# Redesigning a Minibinder for SarZ, One Mutant at a Time

The target is the HTH-type transcriptional regulator SarZ, from Spirochaetota.

Target sequence: MTFQLSLSNLLTKAAREVTRRYQREVAPYGITASQAGLIFFLEKTGPTCQVRLAQILHLDKTNVNAMVRKLEQAGFLVQERDEDDARRSRIALTPKGKKLSVKLGDVDRRVGDEFNALAGSAENETIIREYLEKIVFPSSDQGEE

Starting binder: PSEEELEEFFEQYEEHFLDMIEDIIEDYEMAKQEIIDNFDGDDDDDDDDDDLKAALASLDEKYAQELIQDLFFLLFDFFNQLAKQ

Modelled complex:
């Protein structure tokens, strides 16, 4: 008889390994994986207020505020006042931040390709992707045959 | 199950238990250092010190809850698999 990690334990452990890999890959750019995620999110969505960033990224509001200030000091983003609420700011990428987001996209593709290769075949990758999508998007199933 | 099979089963559980603790500690230390670095004191303000303490306390609570939850589920799996024998 052998003890096996459950799939749920394996998923948690795999998520940690993916995060650690991204942290190592983005470290040469002087940022963390969390900061890279924020920059990548802003590139995809455009200017967003800090409260919304914390909610969408599931990050602590205090930590998001510090991350935003740090990235602003580094020249990657700017804060702009919201016309509807002067006490709220919108966070947007600078041109320097946009250039960094392109490099982060290259990292994402390279690391993603390496993890996808662990599936061993395109058929296996499809099976694994369908399984993971059911976990991540449980109410948006596309209906499979 | 034989005594040898039970010893192997427990040893495999113990390995995963220790790996899980090590993983969580490593993630915690990395997250802690990131928070400290984000509050790097360029424009020192008494509110910044309170904000840092709050962020670290929130991090401590998050990782304590995660550790307890992950250990509980691992232990649950251990006893469920043992009980099936």
């Amino acid at each position: 008889m052998t003890f096996q990690l459950s799939l749920s334990n394996l998923l948690t452990k795999a998520a940690r390994e993916v995060t650690r890999r991204y942290q190592r890959e983005v470290a040469p750019y002087g940022i963390t994986a969390s900061q890279a995620g924020l920059i990548f999110f802003l590139e995809k969505t455009g200017p967003t207020c800090q409260v919304r960033l914390a909610q969408i990224l599931h990050l602590d509001k205090t930590n998001v505020n510090a991350m935003v200030r740090k990235l602003e000091q580094a020249g990657f983003l700017v804060q702009e006042r919201d016309e509807d609420d002067a006490r709220r700011s919108r966070i947007a990428l600078t041109p320097k931040g946009k250039k960094l987001s392109v490099k982060l996209g290259d990292v994402d593709r390279r690391v993603g390709d390496e993890f996808n290769a662990l599936a061993g075949s395109a058929e296996n990758e499809t099976i694994i992707r369908e399984y993971l999508e059911k976990i991540v998007f449980p109410s948006s199933d596309q209906g499979e045959e | 199950p034989s005594e040898e099979e039970l010893e192997e089963f427990f040893e495999q559980y113990e390995e995963h238990f220790l790996d899980m603790i090590e993983d969580i500690i490593e993630d915690y230390e990395m997250a802690k250092q990131e928070i400290i670095d984000n509050f790097d004191g360029d424009d020192d303000d008494d509110d910044d010190d309170d904000d840092l303490k709050a962020a670290l306390a929130s991090l401590d609570e998050k990782y304590a809850q995660e550790l307890i939850q992950d250990l509980f589920f691992l232990l649950f799996d251990f006893f469920n698999q043992l009980a099936k024998q």

All structures and binding outcomes here are computed, not measured.

## Asp27→Met

True or false: Asp27→Met would boost the binder's affinity for the target.

True: predicted affinity goes up relative to the parent, here the starting design. Position 27 is in the binder's first helix. Asp27 forms salt bridges with the target's Arg16 and Arg20; Met27 gives these up and packs against Arg16 and Thr19. Nearby, the binder's Asp23 picks up a salt bridge with Arg16 but releases Lys13. A likely reason is that other binder acids still answer the target's positive charge, leaving room for a greasy side chain here. Met27 is carried forward in the new parent.

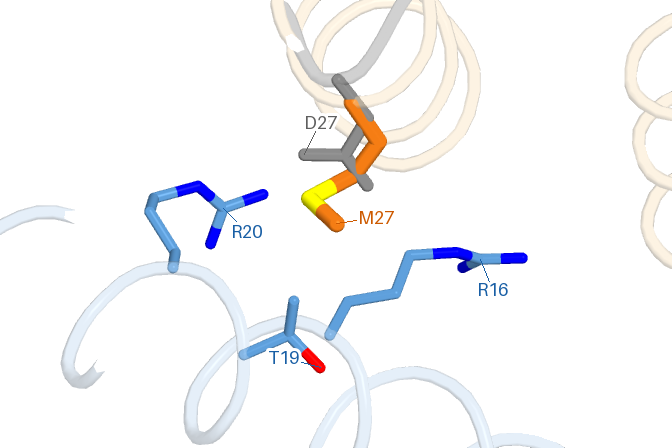
Close-up of Asp27→Met beside target residues Arg16, Thr19 and Arg20, with the old side chain in gray, the new one in orange and the target in blue. Dashes in these pictures mark polar contacts in a single prediction; the text counts only contacts that most of the models share.

## Leu74→Ala

Is the Leu74→Ala mutant a stronger binder than the parent?

No, it is predicted to be weaker, so the parent stays as it was. Leu74 sits in the binder's second helix and packs against the target's Phe3. Ala74 loses that contact and only grazes Asn9. The probable cause is size: alanine is too small to replace the greasy surface that leucine offers Phe3.

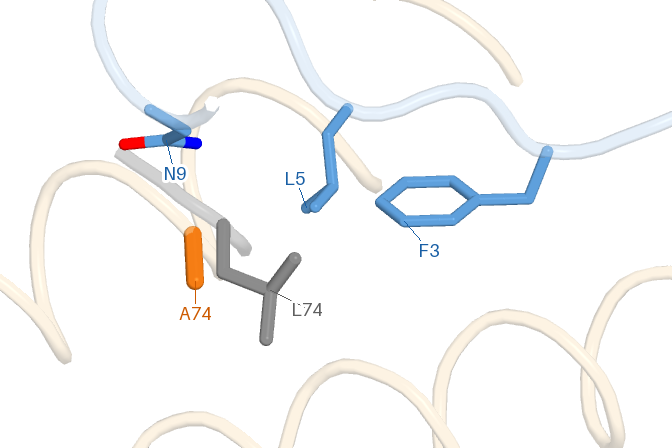
Close-up of Leu74→Ala with target residues Phe3, Leu5 and Asn9.

## Phe9→Tyr + Asp70→Glu

True or false: Phe9→Tyr + Asp70→Glu strengthens binding to the target.

False; predicted binding is essentially unchanged, and neither mutation is kept. In the first helix, Tyr9 packs on the same three target residues as Phe9: Met1, Thr2 and Phe3. In the second helix, Glu70 keeps Asp70's salt bridge with the target's Arg16 and adds packing on Thr12. Elsewhere, the binder's Leu6 lets go of Met1 and Phe78 lets go of Phe3. Both swaps are conservative, one aromatic for another and one acid for another, which plausibly explains the level result.

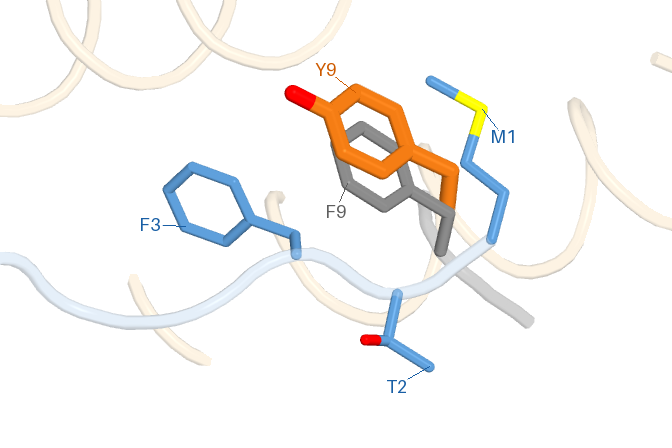
Close-up of Phe9→Tyr with target residues Met1, Thr2 and Phe3.

## Phe39→Met + Asp48→Leu

What is the effect of Phe39→Met + Asp48→Leu on the affinity of the binder for the target?

There is no discernible effect on predicted affinity, and the parent is retained. Phe39, near the end of the first helix, packs on the target's Thr62 and Ala66; Met39 keeps both and also touches Asn63. In the second helix, Asp48 has a salt bridge with the target's Arg69, while Leu48 has no steady contact at all. Perhaps the added packing offsets the lost charge pair, or perhaps neither matters much; the pair cannot tell us which.

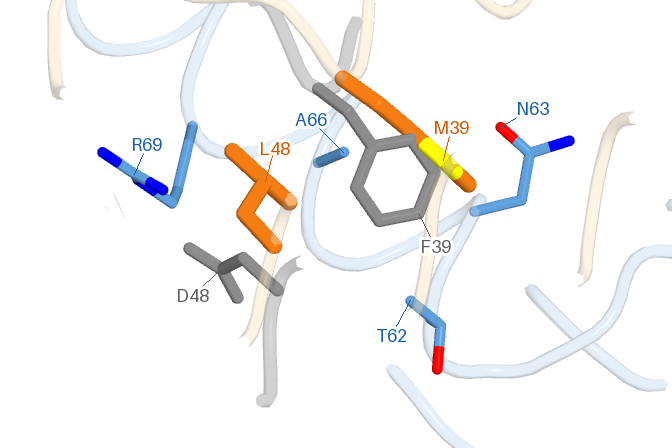
Close-up of Phe39→Met and Asp48→Leu with target residues Thr62, Asn63, Ala66 and Arg69.

## Asp70→Phe + Leu74→Ala

Asp70→Phe + Leu74→Ala: good idea or bad idea for binding?

Bad idea; predicted binding drops, and the parent stands. Both positions are in the second helix. Phe70 swaps the salt bridge with the target's Arg16 for packing on Asn9, and Ala74 again loses Leu74's hold on Phe3. The binder's Met20 gains contacts with Asn9 and Lys13, and Asn38 gains a hydrogen bond to Asn63, yet the total still falls. Leu74→Ala is also predicted to weaken binding by itself, so it probably contributes; the share due to Phe70 remains unknown.

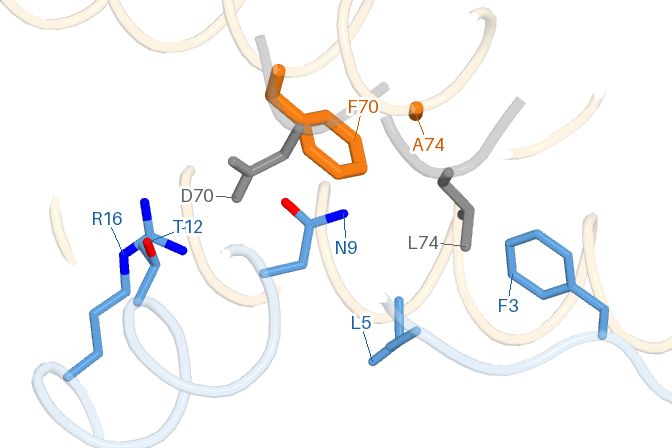
Close-up of Asp70→Phe and Leu74→Ala with target residues Phe3, Leu5, Asn9, Thr12 and Arg16.

## Asp51→Asn + Leu74→Tyr

Does Asp51→Asn + Leu74→Tyr sacrifice binding strength?

No, the predicted strength is preserved, though not improved, so the parent does not change. Asn51, early in the second helix, packs on the target's Thr62 just as Asp51 does. Further along that helix, Tyr74 leaves Phe3 and packs on Leu5 and Asn9 instead. The binder's Phe78 also loses its contact with Phe3. Tyrosine is large enough to find other partners, which may be why this mutant holds level where alanine does not.

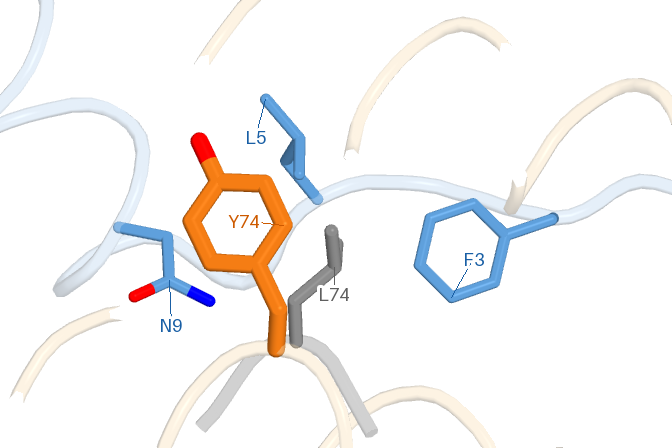
Close-up of Leu74→Tyr with target residues Phe3, Leu5 and Asn9.

## Phe73→Asn + Gln81→Leu

True or false: Phe73→Asn + Gln81→Leu would boost the binder's affinity for the target.

False; predicted affinity stays level, and both mutations are dropped. Both residues lie in the second helix. Phe73 has only a marginal contact with the target's Asn9, and so does Asn73. Gln81 packs on Phe3 and hydrogen-bonds to the backbone of Gln4; Leu81 loses the hydrogen bond but packs on both residues. The binder's Gln12 and His16 gain hydrogen bonds to the target's backbone, while Pro1 and Leu6 lose Met1. These gains and losses may simply cancel.

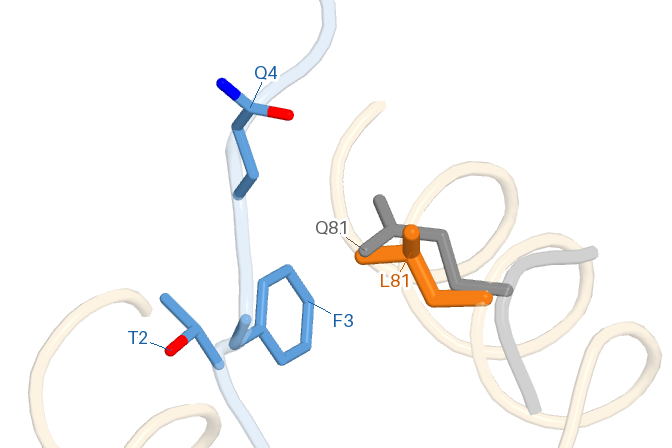
Close-up of Gln81→Leu with target residues Thr2, Phe3 and Gln4.

## Asp40→Glu + Asp51→Ile

Is the Asp40→Glu + Asp51→Ile mutant a stronger binder than the parent?

No, the two are predicted to be equivalent, and the parent remains. Position 40 is in the loop between the helices. Asp40 lies at the edge of the target's Lys70, whereas Glu40 makes a hydrogen bond to it through its own backbone. Ile51, like Asp51, packs on Thr62. The contact at position 51 seems to need neither charge nor polarity, which fits the level result with Asn51.

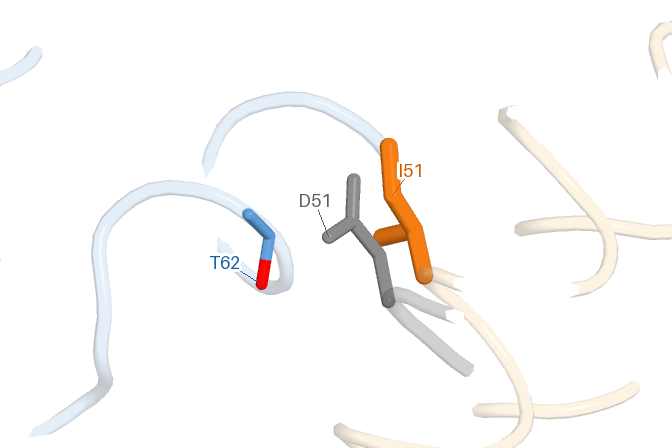
Close-up of Asp51→Ile with target residue Thr62.

## Phe9→Thr

True or false: Phe9→Thr strengthens binding to the target.

False; predicted binding gets weaker, and Phe9 stays in the parent. Phe9 packs on the target's Met1, Thr2 and Phe3. For Thr9 the model finds no placement it trusts, so no replacement contacts can be read. Threonine is small and lacks an aromatic ring, so it probably cannot cover this greasy patch as Phe9 does, or as Tyr9 does in the earlier level mutant.

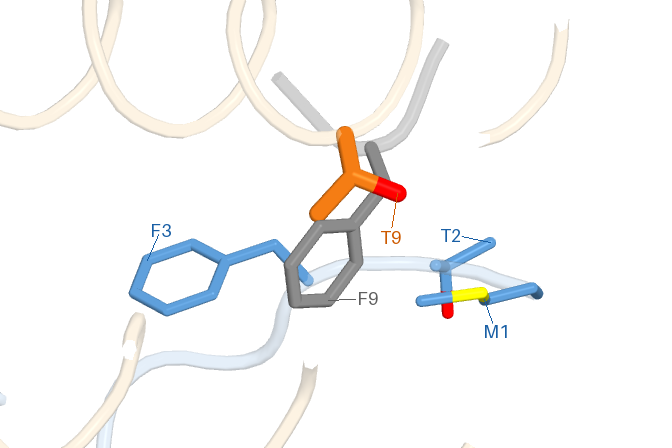
Close-up of Phe9→Thr, laid onto the earlier design's pose, with target residues Met1, Thr2 and Phe3.

## Met27→Asp + Phe73→Ser

What does Met27→Asp + Phe73→Ser do to the affinity of the binder for the target?

It has no discernible effect on predicted affinity, so the parent keeps Met27 and Phe73. Asp27 trades packing on the target's Arg16 and Thr19 for salt bridges with Arg16 and Arg20. The binder's Asp23 returns to Lys13 and gives up Arg16. In the second helix, Ser73 makes a hydrogen bond to Asn9, which Phe73 only brushes. Since Asp27→Met alone is predicted to help, undoing it should cost something; Ser73 may make up the difference, but this pair cannot prove it.

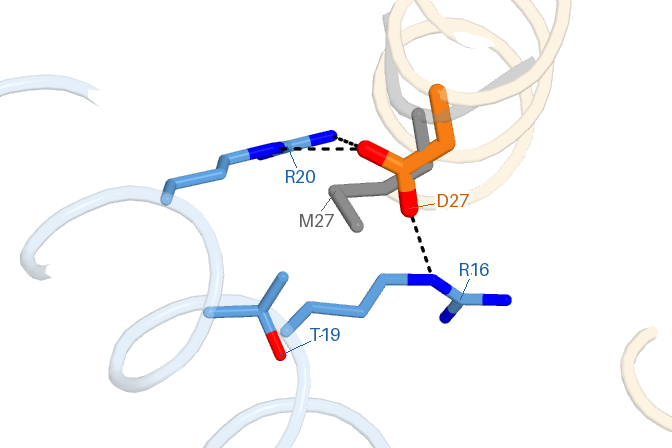
Close-up of Met27→Asp with target residues Arg16, Thr19 and Arg20.

## Ala55→Leu + Phe73→Ser

Ala55→Leu + Phe73→Ser: good idea or bad idea for binding?

Good idea; predicted affinity rises, and both mutations enter the parent. Ala55, in the second helix, hardly meets the target's Asn63. Leu55 packs on Asp60, Thr62 and Asn63. Ser73 again hydrogen-bonds to Asn9. Elsewhere, the binder's Met30 packs on Arg20 and Asn38 gains a hydrogen bond to Asn63. The larger leucine probably helps by covering more of the target, but the two mutations arrive together and the credit cannot be divided.

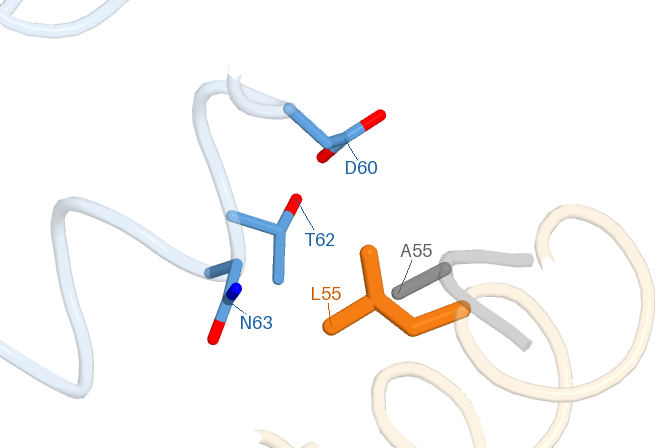
Close-up of Ala55→Leu with target residues Asp60, Thr62 and Asn63.

## Asp23→Trp + Gln85→Leu

Does Asp23→Trp + Gln85→Leu sacrifice binding strength?

Yes, a great deal of predicted strength is sacrificed, and the parent is kept. Asp23, in the first helix, packs on the target's Arg16 and has a salt bridge with Arg20. Trp23 packs on both arginines but has no charge to offer them. Leu85, at the binder's tail, still packs on Met1 as Gln85 does. Pro1 and Leu6 lose Met1, and Met27 loses Arg16. Losing an acid beside two arginines is the likeliest cause, though the mutations are not separated.

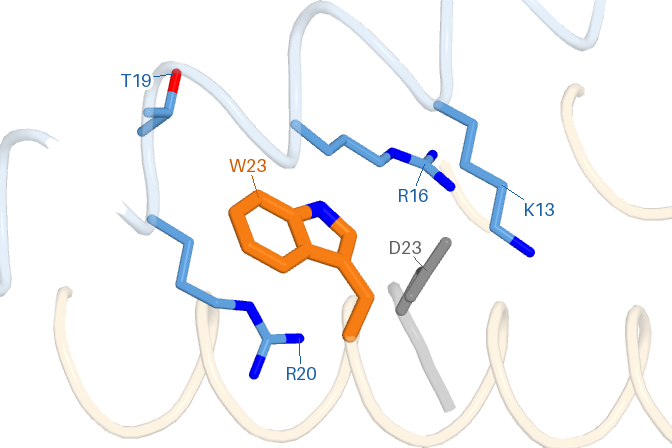
Close-up of Asp23→Trp with target residues Lys13, Arg16, Thr19 and Arg20.

## His16→Gln + Met20→Phe

True or false: His16→Gln + Met20→Phe would boost the binder's affinity for the target.

True: predicted affinity goes up, and both mutations join the parent. Both sit in the first helix. Gln16 packs on the target's Phe3 and Leu5 just as His16 does. Met20 has no steady contact, but Phe20 packs on Leu5, Asn9 and Lys13. The binder's Asp42 gains a salt bridge with Arg69, while Phe78 loses Phe3. The new packing by Phe20 is the most visible gain, so it is a reasonable but unproven explanation.

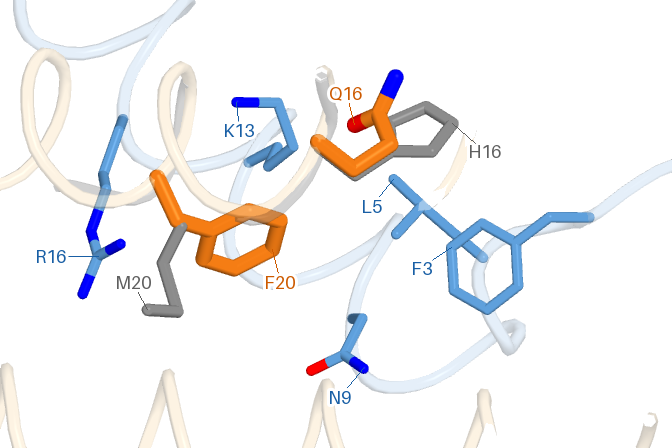
Close-up of His16→Gln and Met20→Phe with target residues Phe3, Leu5, Asn9, Lys13 and Arg16.

## Glu34→Ile + Leu55→Val

Is the Glu34→Ile + Leu55→Val mutant a stronger binder than the parent?

No, it is predicted to be far weaker, and the parent holds. Glu34, in the first helix, packs on the target's Thr32 and hydrogen-bonds to the backbone of Ala33 and to Ser34. Leu55 packs on Asp60, Thr62 and Asn63. Neither replacement settles into a trustworthy position in the model. Isoleucine cannot make Glu34's side-chain hydrogen bonds, which may account for much of the loss; valine's part is unclear.

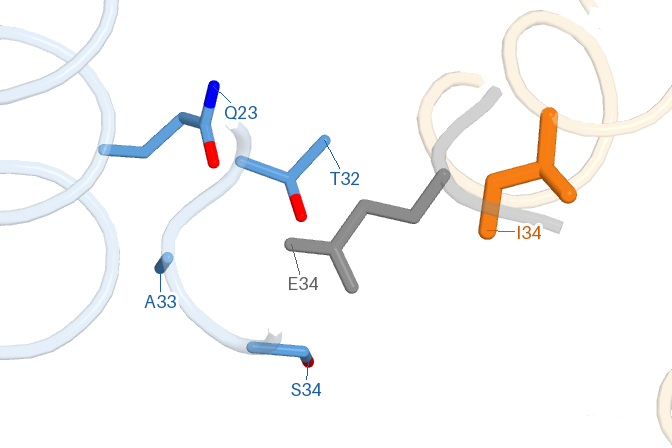
Close-up of Glu34→Ile, laid onto the earlier design's pose, with target residues Gln23, Thr32, Ala33 and Ser34.

## Asp19→Ser + Asp37→Ser

True or false: Asp19→Ser + Asp37→Ser strengthens binding to the target.

True; predicted binding improves, and both serines are carried forward. Both positions are in the first helix. Asp19 has a salt bridge with the target's Lys13, which Ser19 replaces with a hydrogen bond. Asp37 makes a backbone hydrogen bond to Lys70; Ser37 only skims Thr32, Gln35 and Lys70. The binder's Glu34 gains a hydrogen bond to the backbone of Ser34, but Ile24 loses Arg16 and Asp42 loses Arg69. On balance, these contacts do not explain the improvement.

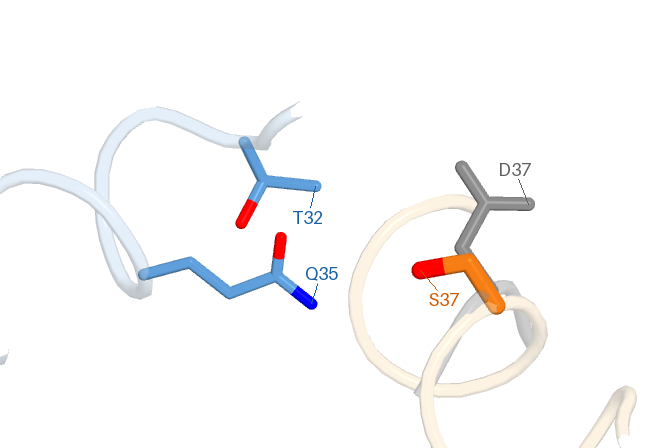
Close-up of Asp37→Ser with target residues Thr32 and Gln35.

## Ile24→Val + Asp51→Asn

How does Ile24→Val + Asp51→Asn affect the affinity of the binder for the target?

No discernible effect on affinity is predicted, and the parent is unchanged. Ile24, in the first helix, is at the fringe of the target's Arg16, and the slightly smaller Val24 stays there too. Asn51 packs on Thr62 as Asp51 does. With the contacts preserved at both positions, a level result is unsurprising.

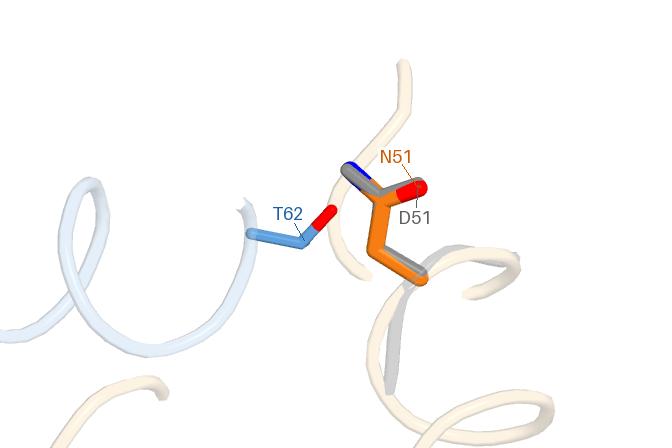
Close-up of Asp51→Asn with target residue Thr62.

## Asp23→Trp + Met27→Trp

Asp23→Trp + Met27→Trp: good idea or bad idea for binding?

Bad idea; predicted binding drops sharply, and the parent survives intact. Asp23 now has salt bridges with the target's Lys13, Arg16 and Arg20, and Met27 packs on Arg16, Thr19 and Arg20. The model places neither tryptophan with confidence. Removing the acid from a cluster of three basic residues probably hurts, and two bulky rings may not fit, but the separate costs are unknown.

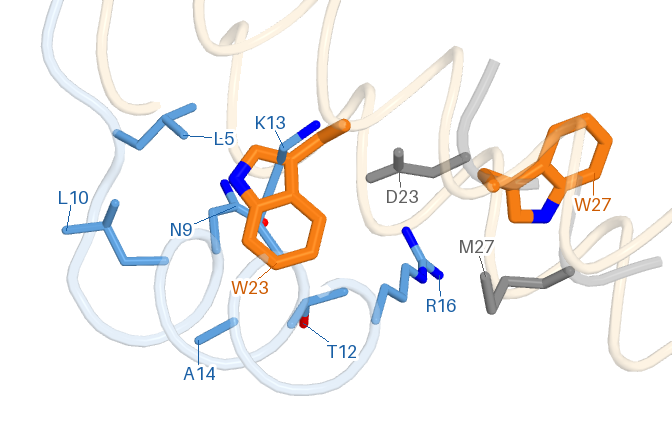
Close-up of Asp23→Trp and Met27→Trp, laid onto the earlier design's pose, with target residues Leu5, Asn9, Leu10, Thr12, Lys13, Ala14 and Arg16.

## Ala54→Arg

Does Ala54→Arg sacrifice binding strength?

No, predicted strength is preserved, but nothing is gained and Ala54 stays. This second-helix position has no steady contact with the target, whether it holds alanine or arginine. The neighboring Leu55 loses its packing on Thr62, apparently without a noticeable penalty. A side chain that does not reach the target has little direct means of helping.

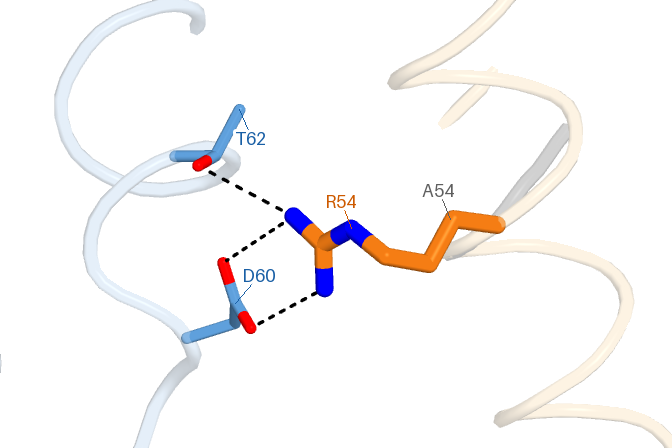
Close-up of Ala54→Arg with target residues Asp60 and Thr62.

## The final design

The best design is the parent left after Ala54→Arg. It carries Asp27→Met, Ala55→Leu, Phe73→Ser, His16→Gln, Met20→Phe, Asp19→Ser and Asp37→Ser, and it is predicted to bind far better than the starting design.

Final binder: PSEEELEEFFEQYEEQFLSFIEDIIEMYEMAKQEIISNFDGDDDDDDDDDDLKALLASLDEKYAQELIQDLFSLLFDFFNQLAKQ

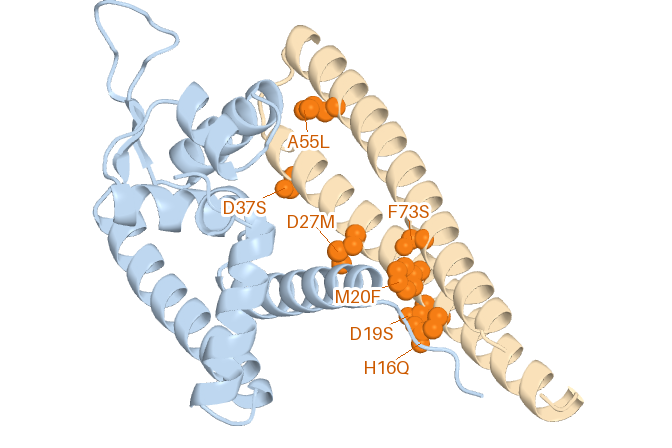
The whole final complex, with the target in pale blue, the binder in pale orange and the side chains that differ from the start as orange spheres.

## What this target wants from a binder

The predictions favor a greasy, well-filled contact with the target's first residues, Met1 to Leu5. Position 9 wants an aromatic: Phe works, Tyr holds level alongside another mutation, and Thr weakens binding. Position 74 wants bulk: Leu serves well, Tyr holds level in a pair, and Ala does worse both alone and in company. Phe20 extends the packing to Leu5, Asn9 and Lys13, though its gain is shared with Gln16.

The target's Lys13, Arg16 and Arg20 call for acids, but not at every position. Asp23 looks most worth keeping, since both mutants with Trp23 fall far, each with a second mutation. At position 70, Glu can stand in for Asp. Position 27 favors Met over Asp when tested alone, while Trp there appears only in a poor pair.

Around Thr32 to Ser34, Glu34 supplies hydrogen bonds that a greasy side chain cannot. Near Asp60 to Asn63, Leu55 adds packing, and Ser73 offers a hydrogen bond to Asn9; these two improve the design together. Position 51 tolerates Asp, Asn or Ile, and position 54 appears to be out of reach.

What to avoid, then, is shrinking the side chains that cover Phe3, removing Asp23, or replacing Glu34 with a greasy residue. The gain from Ser19 and Ser37 is a reminder that contacts alone do not explain every prediction.